Designing a minibinder against a Pyricularia RNase III domain-containing protein

A lone tyrosine stood at one end of the binding site, on a largely helical surface lined with leucines, isoleucines and glycines and edged by charged side chains. The target was an RNase III domain-containing protein from the fungus Pyricularia, and the binder had 73 residues in three helices.

The target sequence: MSQAIEGIQTKIGHTFGNQRLCDEALTAAGVTLRMSATSQVHHLDGNAALALIGDGILQIGVGLRSRGLGESKGEASDRLKNIVSNKNLASIFDTAQLGPHVIGNPSQWGAISAKTKATVVEALLGAVYVDAGIEAAFAVMRHLQIE

The starting binder: SDQEKFEAAIRVMKARYEVLSEVLDPEEAADYLRKFYRRMRRRFPPPEQLREAERVFKATEAALAELAAEEAS

Here is the predicted structure of the unmutated complex.
């Protein structure tokens, strides 16, 4: 069962060229990291910048899906709201078993809020986009079944 | 690397406009744009970098307002 700590790249379906992006994406906001050391990207906001980028990637991907399906504006609006919700993204997080990989959030008893889970999913997508571009980010979305 | 992430956020904001303006009502697309820009302002604090983001945001918001006016007429 300890393999849940390994294989973040297998769990999301992406091999990072810049692994510091992955580490940043896994760093929860609001907790000051003290183990830092050689990482010079600072962690006061944790993964928030990558999560913003990832939120945008999600919306682009969902929008393109709606266009390809020929959905009405109401259907597209509903799809977008459902897929980007904290509830749905937290479910994606749990199904992919990402919890062991979260850094710097020693939540009591390991309870990770739905908001933190959703933010990590967004941040991982943002990190993949910065690392390897939009097609790689879309591949991760397909791998995690975010459609 | 902060600059790289900021430039990525700008590209993503523009690309969202291109996609969402086609699939949503323009006013709803503008609401998503405003939410994204508000989050961007919180995450990328240097004021110089935010000036470019503000220009892109305002141009995009104006374009959505024009689409909304055309649909209403």
């Amino acid at each position: 069962m300890s393999q849940a700590i390994e294989g973040i790249q297998t769990k999301i379906g992406h091999t990072f060229g810049n692994q510091r992006l992955c580490d940043e994406a896994l760093t929860a906001a609001g907790v000051t990291l003290r183990m830092s050391a050689t990482s010079q990207v600072h962690h006061l906001d944790g993964n928030a910048a990558l999560a913003l980028i990832g939120d945008g990637i999600l919306q682009i991907g969902v929008g393109l899906r709606s266009r390809g399906l020929g959905e009405s504006k109401g259907e597209a609006s509903d799809r977008l709201k459902n897929i980007v919700s904290n509830k749905n993204l937290a479910s994606i997080f749990d199904t992919a078993q990402l919890g062991p990989h979260v850094i710097g959030n020693p939540s009591q008893w390991g309870a990770i809020s739905a908001k933190t889970k959703a933010t990590v999913v967004e941040a991982l997508l943002g990190a993949v986009y910065v690392d390897a571009g939009i097609e790689a980010a879309f591949a991760v979305m397909r791998h995690l079944q975010i459609e | 690397s902060d600059q790289e992430k900021f430039e990525a956020a700008i590209r993503v904001m523009k690309a969202r406009y291109e996609v969402l303006s086609e699939v949503l009502d323009p006013e709803e697309a503008a609401d998503y744009l405003r939410k994204f820009y508000r989050r961007m302002r919180r995450r990328f604090p240097p004021p110089e970098q935010l000036r470019e983001a503000e220009r892109v945001f305002k141009a995009t918001e104006a374009a959505l307002a024009e689409l909304a006016a055309e649909e209403a007429s």

Every structure and binding outcome here was predicted, and none was measured. Each variant was made from the best design so far, the template, and compared with it.

The first variant was V19L+F36Q. The binder's Val19, in helix 1, lay against target Gly63 and Leu64, and its Phe36, in helix 2, against target Leu52. This variant was predicted to bind more weakly than the template and was dropped. Leu19 added target Ile60, which binder Arg16 lost, while Gln36 only grazed Leu52. A polar amide probably covered that leucine poorly, although the two effects were not separated.

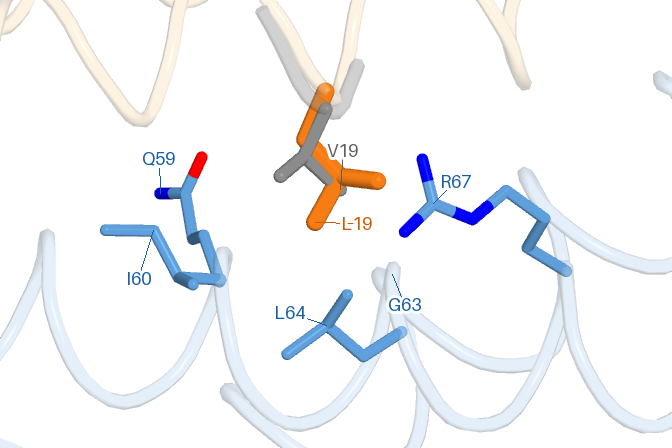
V19L, with the old side chain gray, the new one orange, and target Ile60, Gly63, Leu64 and their neighbours blue. In every panel, a dashed line is a polar contact in that particular model; some don't hold up in repeat predictions, and the text doesn't count them.

Y32R changed a helix 2 tyrosine that rested on target Gln59 and Leu80. Predicted binding moved upward, and this became the template. Arg32 kept the Leu80 contact and hydrogen-bonded to Gln59, and binder Leu24 also reached Leu80. Arginine plausibly suited this mixed patch by offering a hydrocarbon stem to the leucine and a polar tip to the glutamine.

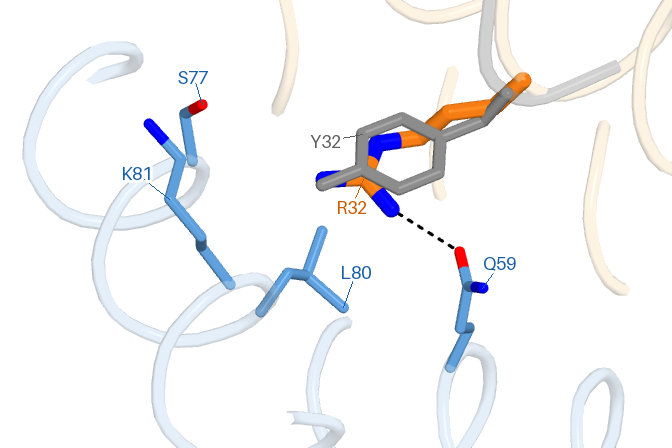
Y32R beside target Gln59, Ser77, Leu80 and Lys81.

R16E reversed the charge of a helix 1 arginine that hydrogen-bonded to target Gln59 and touched Ile60. Modelled binding resembled that of the template, which stayed. Glu16 merely leaned on Gln59, while binder Phe36 gained target Gly56. The arginine's hydrogen bond was apparently dispensable.

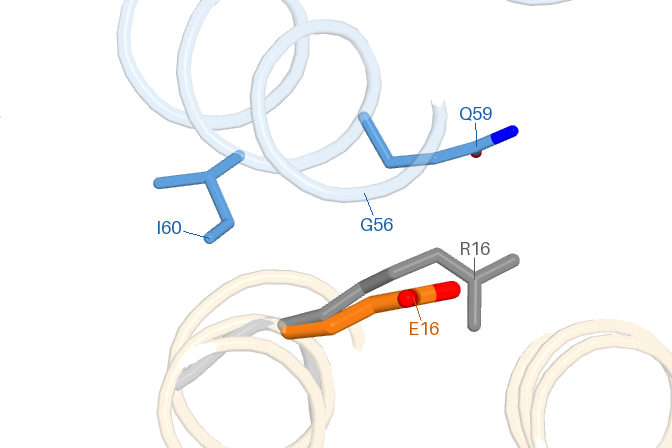
R16E beside target Gly56, Gln59 and Ile60.

In A8E+M40F, the binder's Ala8 had touched target Tyr129 and its Met40 target Leu52. The pair was predicted to preserve affinity and was not kept. Glu8 hydrogen-bonded to Tyr129 and reached target Val130, and Phe40 stayed on Leu52. Binder Arg11 and Arg32 lost their hydrogen bonds, so gains and losses may have cancelled.

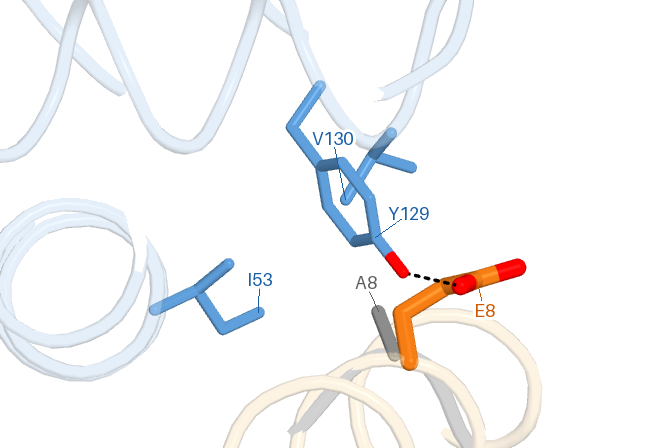
A8E beside target Ile53, Tyr129 and Val130.

V19Y+M40Y put tyrosines where the valine had met target Gly63 and Leu64 and the methionine target Leu52. This was expected to lower affinity sharply, and it was discarded. Tyr19 touched target Ile60, Leu64 and Arg67 but not Gly63, while Tyr40 remained on Leu52. Glycine lets a neighbouring helix approach closely, so a ring at position 19 may have been too bulky, though neither mutation was tested alone.

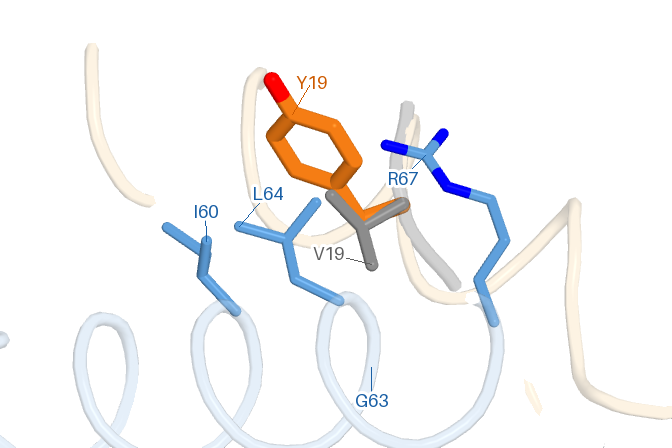
V19Y beside target Ile60, Gly63, Leu64 and Arg67.

F36L removed the binder's aromatic ring from target Leu52. In the prediction it appeared detrimental to binding, and the template stood. Leu36 still touched Leu52, so the contacts did not explain the loss. Perhaps a broad ring covered this surface better than a smaller, branched side chain.

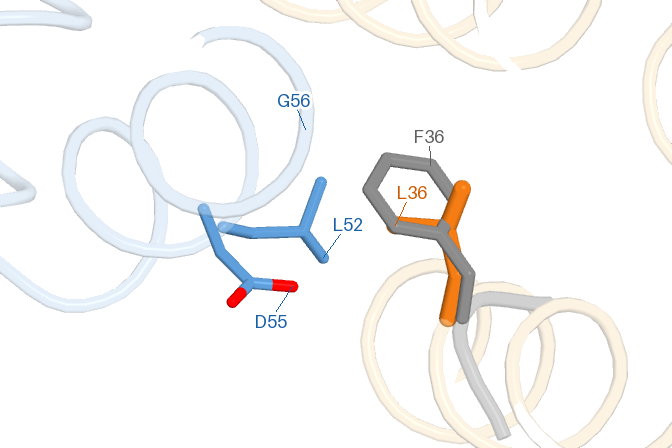
F36L beside target Leu52, Asp55 and Gly56.

D25E+F36Y altered the same phenylalanine on Leu52, along with a loop aspartate that brushed target Lys73. Variant and template were predicted to bind about equally, so neither mutation was retained. Glu25 settled against Lys73, while Tyr36 covered target Leu52 and Gly56 and hydrogen-bonded to the Leu52 backbone. Set beside glutamine and leucine, this suggested that the ring was what mattered at position 36.

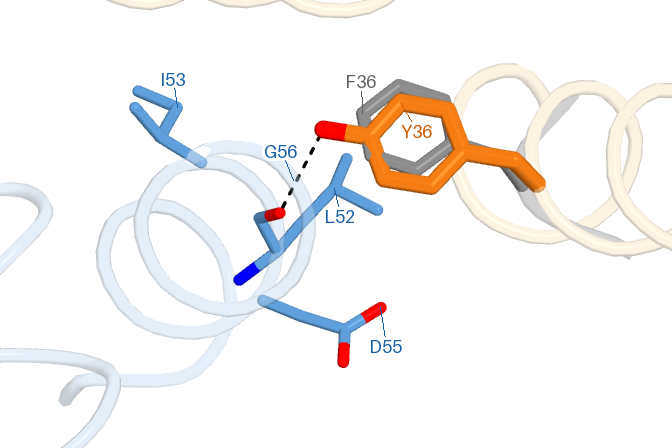
F36Y beside target Leu52, Ile53, Asp55 and Gly56.

R16M+M40I replaced the arginine on target Gln59 and Ile60 and the methionine on target Leu52. Computed binding went up, and both mutations entered the template. Met16 lay over target Gly56 and Ile60, Ile40 scarcely reached Leu52, and binder Phe36 gained Gly56. A flexible nonpolar chain may have suited that hydrophobic stretch better than charged arginine or glutamate, but the credit belonged to the pair.

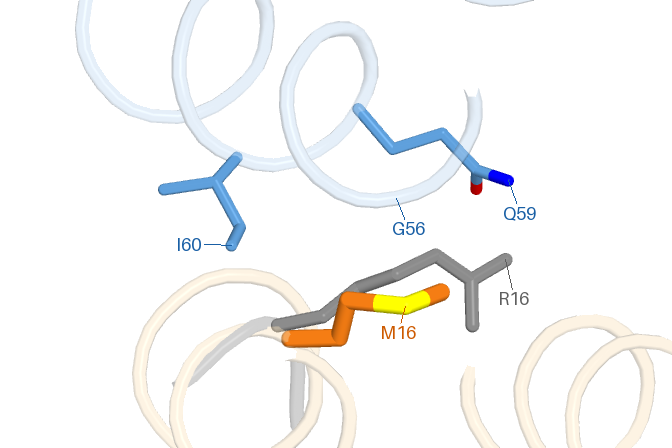
R16M beside target Gly56, Gln59 and Ile60.

R43L changed an arginine at the end of helix 2 that touched target Ala48. Predicted binding stayed close to that of the template, and arginine remained. Leu43 touched target Asp45, Ala48 and Leu52, a reminder that wider contact need not improve a design.

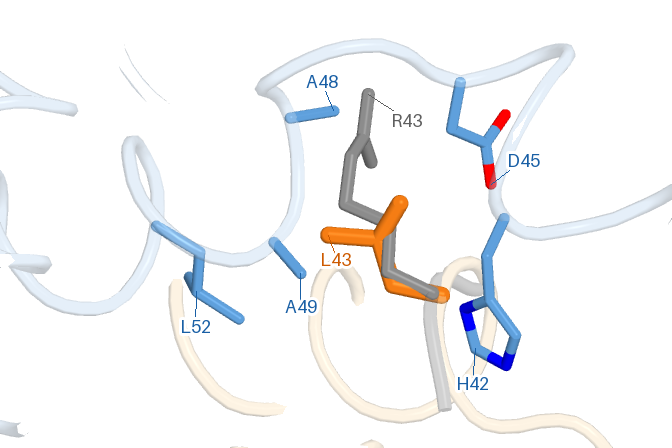
R43L beside target Asp45, Ala48, Ala49 and Leu52.

K5N replaced a helix 1 lysine that formed a salt bridge with target Glu24 and lay along Leu50 and Ile53. It was predicted to preserve affinity and was set aside. Asn5 touched target Ala49 and Ile53 without the bridge, which may have been worth little because water competes for such charges.

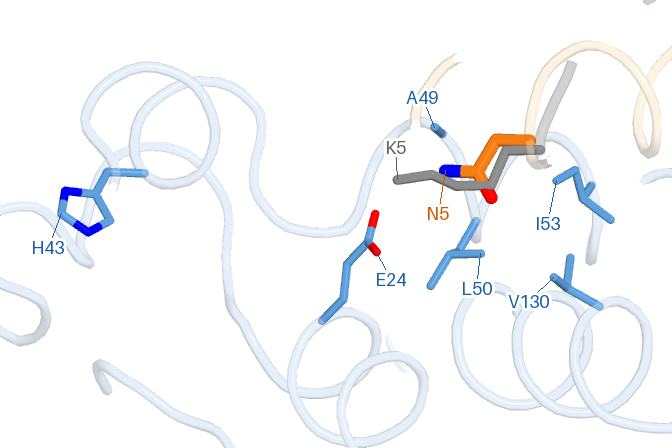
K5N beside target Glu24, Ala49, Leu50 and Ile53.

K5R swapped that same lysine, the partner of target Glu24, for another positive side chain. This was expected to leave affinity intact, and lysine stayed. Arg5 kept the bridge and the packing and added target Ala49, so the position seemed tolerant.

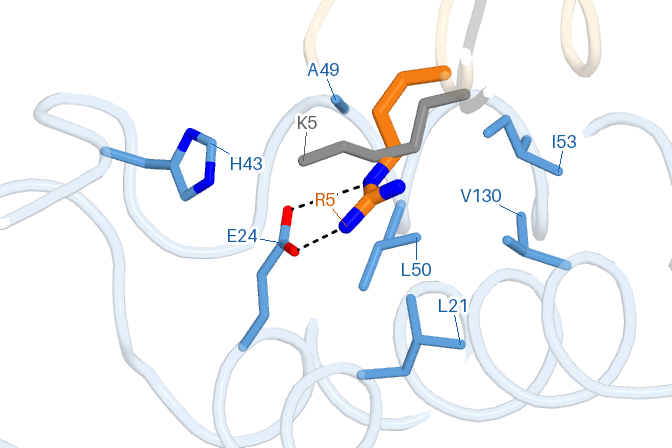
K5R beside target Glu24, Ala49, Leu50 and Ile53.

R11K shortened the helix 1 side chain that hydrogen-bonded to target Tyr129. It appeared inconsequential for modelled binding and was not adopted. Lys11 hardly met the tyrosine, implying that this bond contributed little.

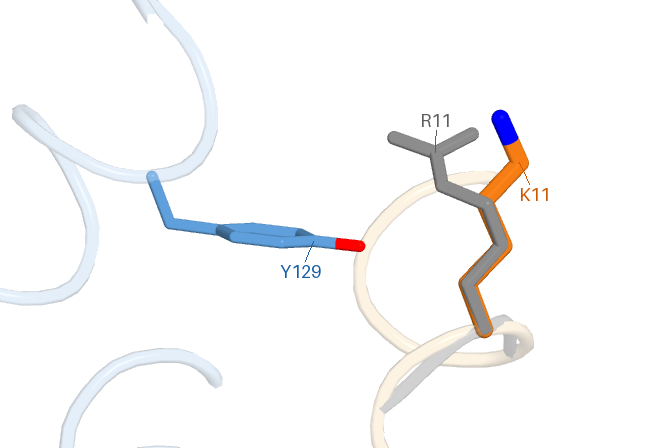
R11K beside target Tyr129.

D2P changed an aspartate at the start of helix 1 that had no lasting contact with the target. Predicted binding was about the same, and the template was unchanged. Pro2 found no stable partner either, although binder Arg43 gained a salt bridge to target Asp45. Proline is often tolerated in a helix's first turn, which may have applied here.

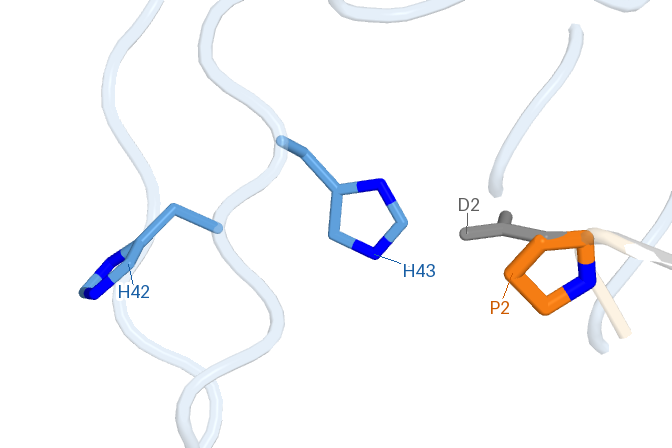
D2P near target His42 and His43.

A8R lengthened the alanine that sat against target Tyr129. Computed binding showed no clear movement, and alanine stayed. Arg8 touched target Tyr129 and Val130 and hydrogen-bonded to their backbone, but binder Arg11 lost its bond to Tyr129. As with glutamate here, one interaction seemed to be traded for another.

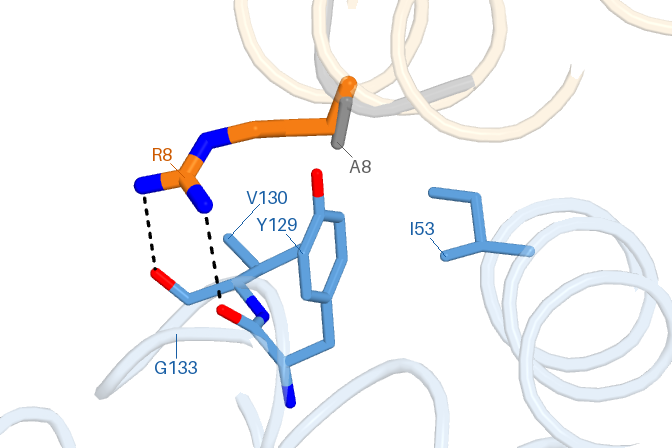
A8R beside target Ile53, Tyr129 and Val130.

P46R replaced a proline in the loop after helix 2, which made no consistent contact with the target. Predicted binding surpassed that of the template, and the mutation was carried forward. Arg46 made no consistent contact either, but binder Arg43 formed a salt bridge with target Asp45. That bridge had also appeared with K5R and D2P without benefit, so the contacts left the gain unexplained. Altered loop flexibility or charge may have contributed.

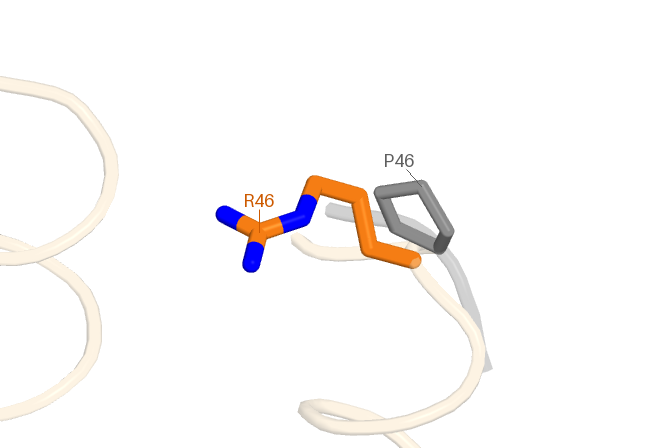
P46R, with no target residue close enough to be drawn.

D25I put a nonpolar side chain in place of the loop aspartate that skimmed target Lys73. It was predicted to maintain affinity and was not kept. Ile25 rested on Lys73, as glutamate had, suggesting that charge mattered little here.

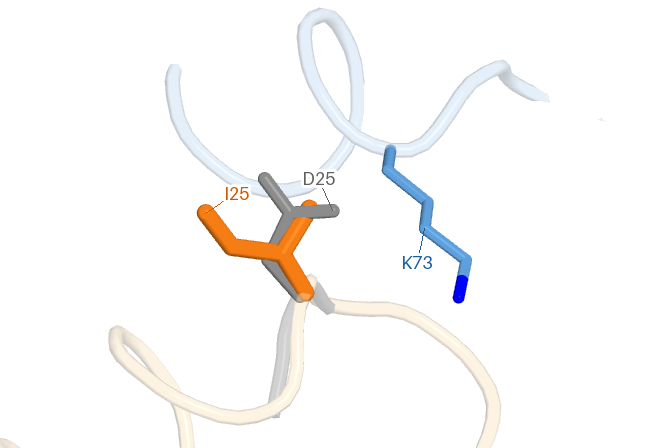
D25I beside target Lys73.

E4Y changed a helix 1 glutamate that touched target Val130. It was expected to leave affinity much as it was, and glutamate stayed. Tyr4 touched the same valine, and the ring apparently found nothing more to grip.

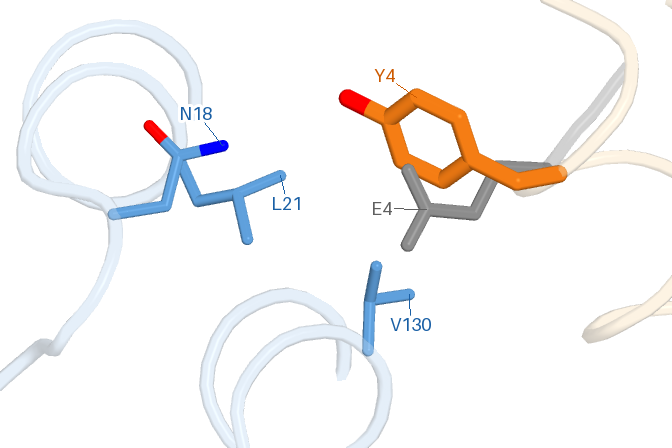
E4Y beside target Asn18, Leu21 and Val130.

The best design overall thus carried R16M+Y32R+M40I+P46R. It was predicted to bind far better than the starting binder, with a confidently modelled interface.

Its sequence: SDQEKFEAAIRVMKAMYEVLSEVLDPEEAADRLRKFYRRIRRRFPRPEQLREAERVFKATEAALAELAAEEAS

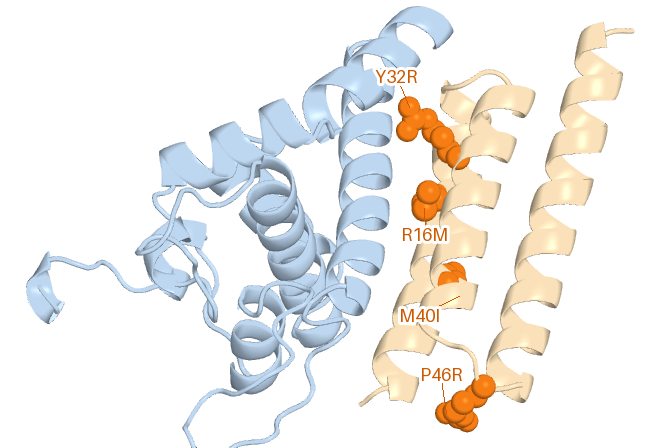
The final complex, with the target pale blue, the binder pale orange, and the side chains that differ from the start as orange spheres.

So what did this target want? The predictions favored a nonpolar face on helix 1, made of binder Val12, Ala15, Met16 and Val19, laid along target Gly56, Ile57, Ile60, Gly63 and Leu64. On helix 2 they favored an aromatic ring at position 36, over target Leu52 and Gly56, and arginine at 32, spanning target Gln59 and Leu80. The binder's Met16 and Ile40 were favored as a pair, and its Arg46 for reasons that stayed unclear.

Around that core, binder Glu22, Arg39 and Glu71 formed salt bridges with target Arg67, Asp55 and Lys73, respectively, though they were never varied. Binder positions 2, 4, 5, 8, 11, 25 and 43 accepted the mutations tried without predicted gain, even where contacts were added. The predictions argued against giving up the ring at 36 and, less certainly because those mutations came in pairs, against enlarging the valine at 19.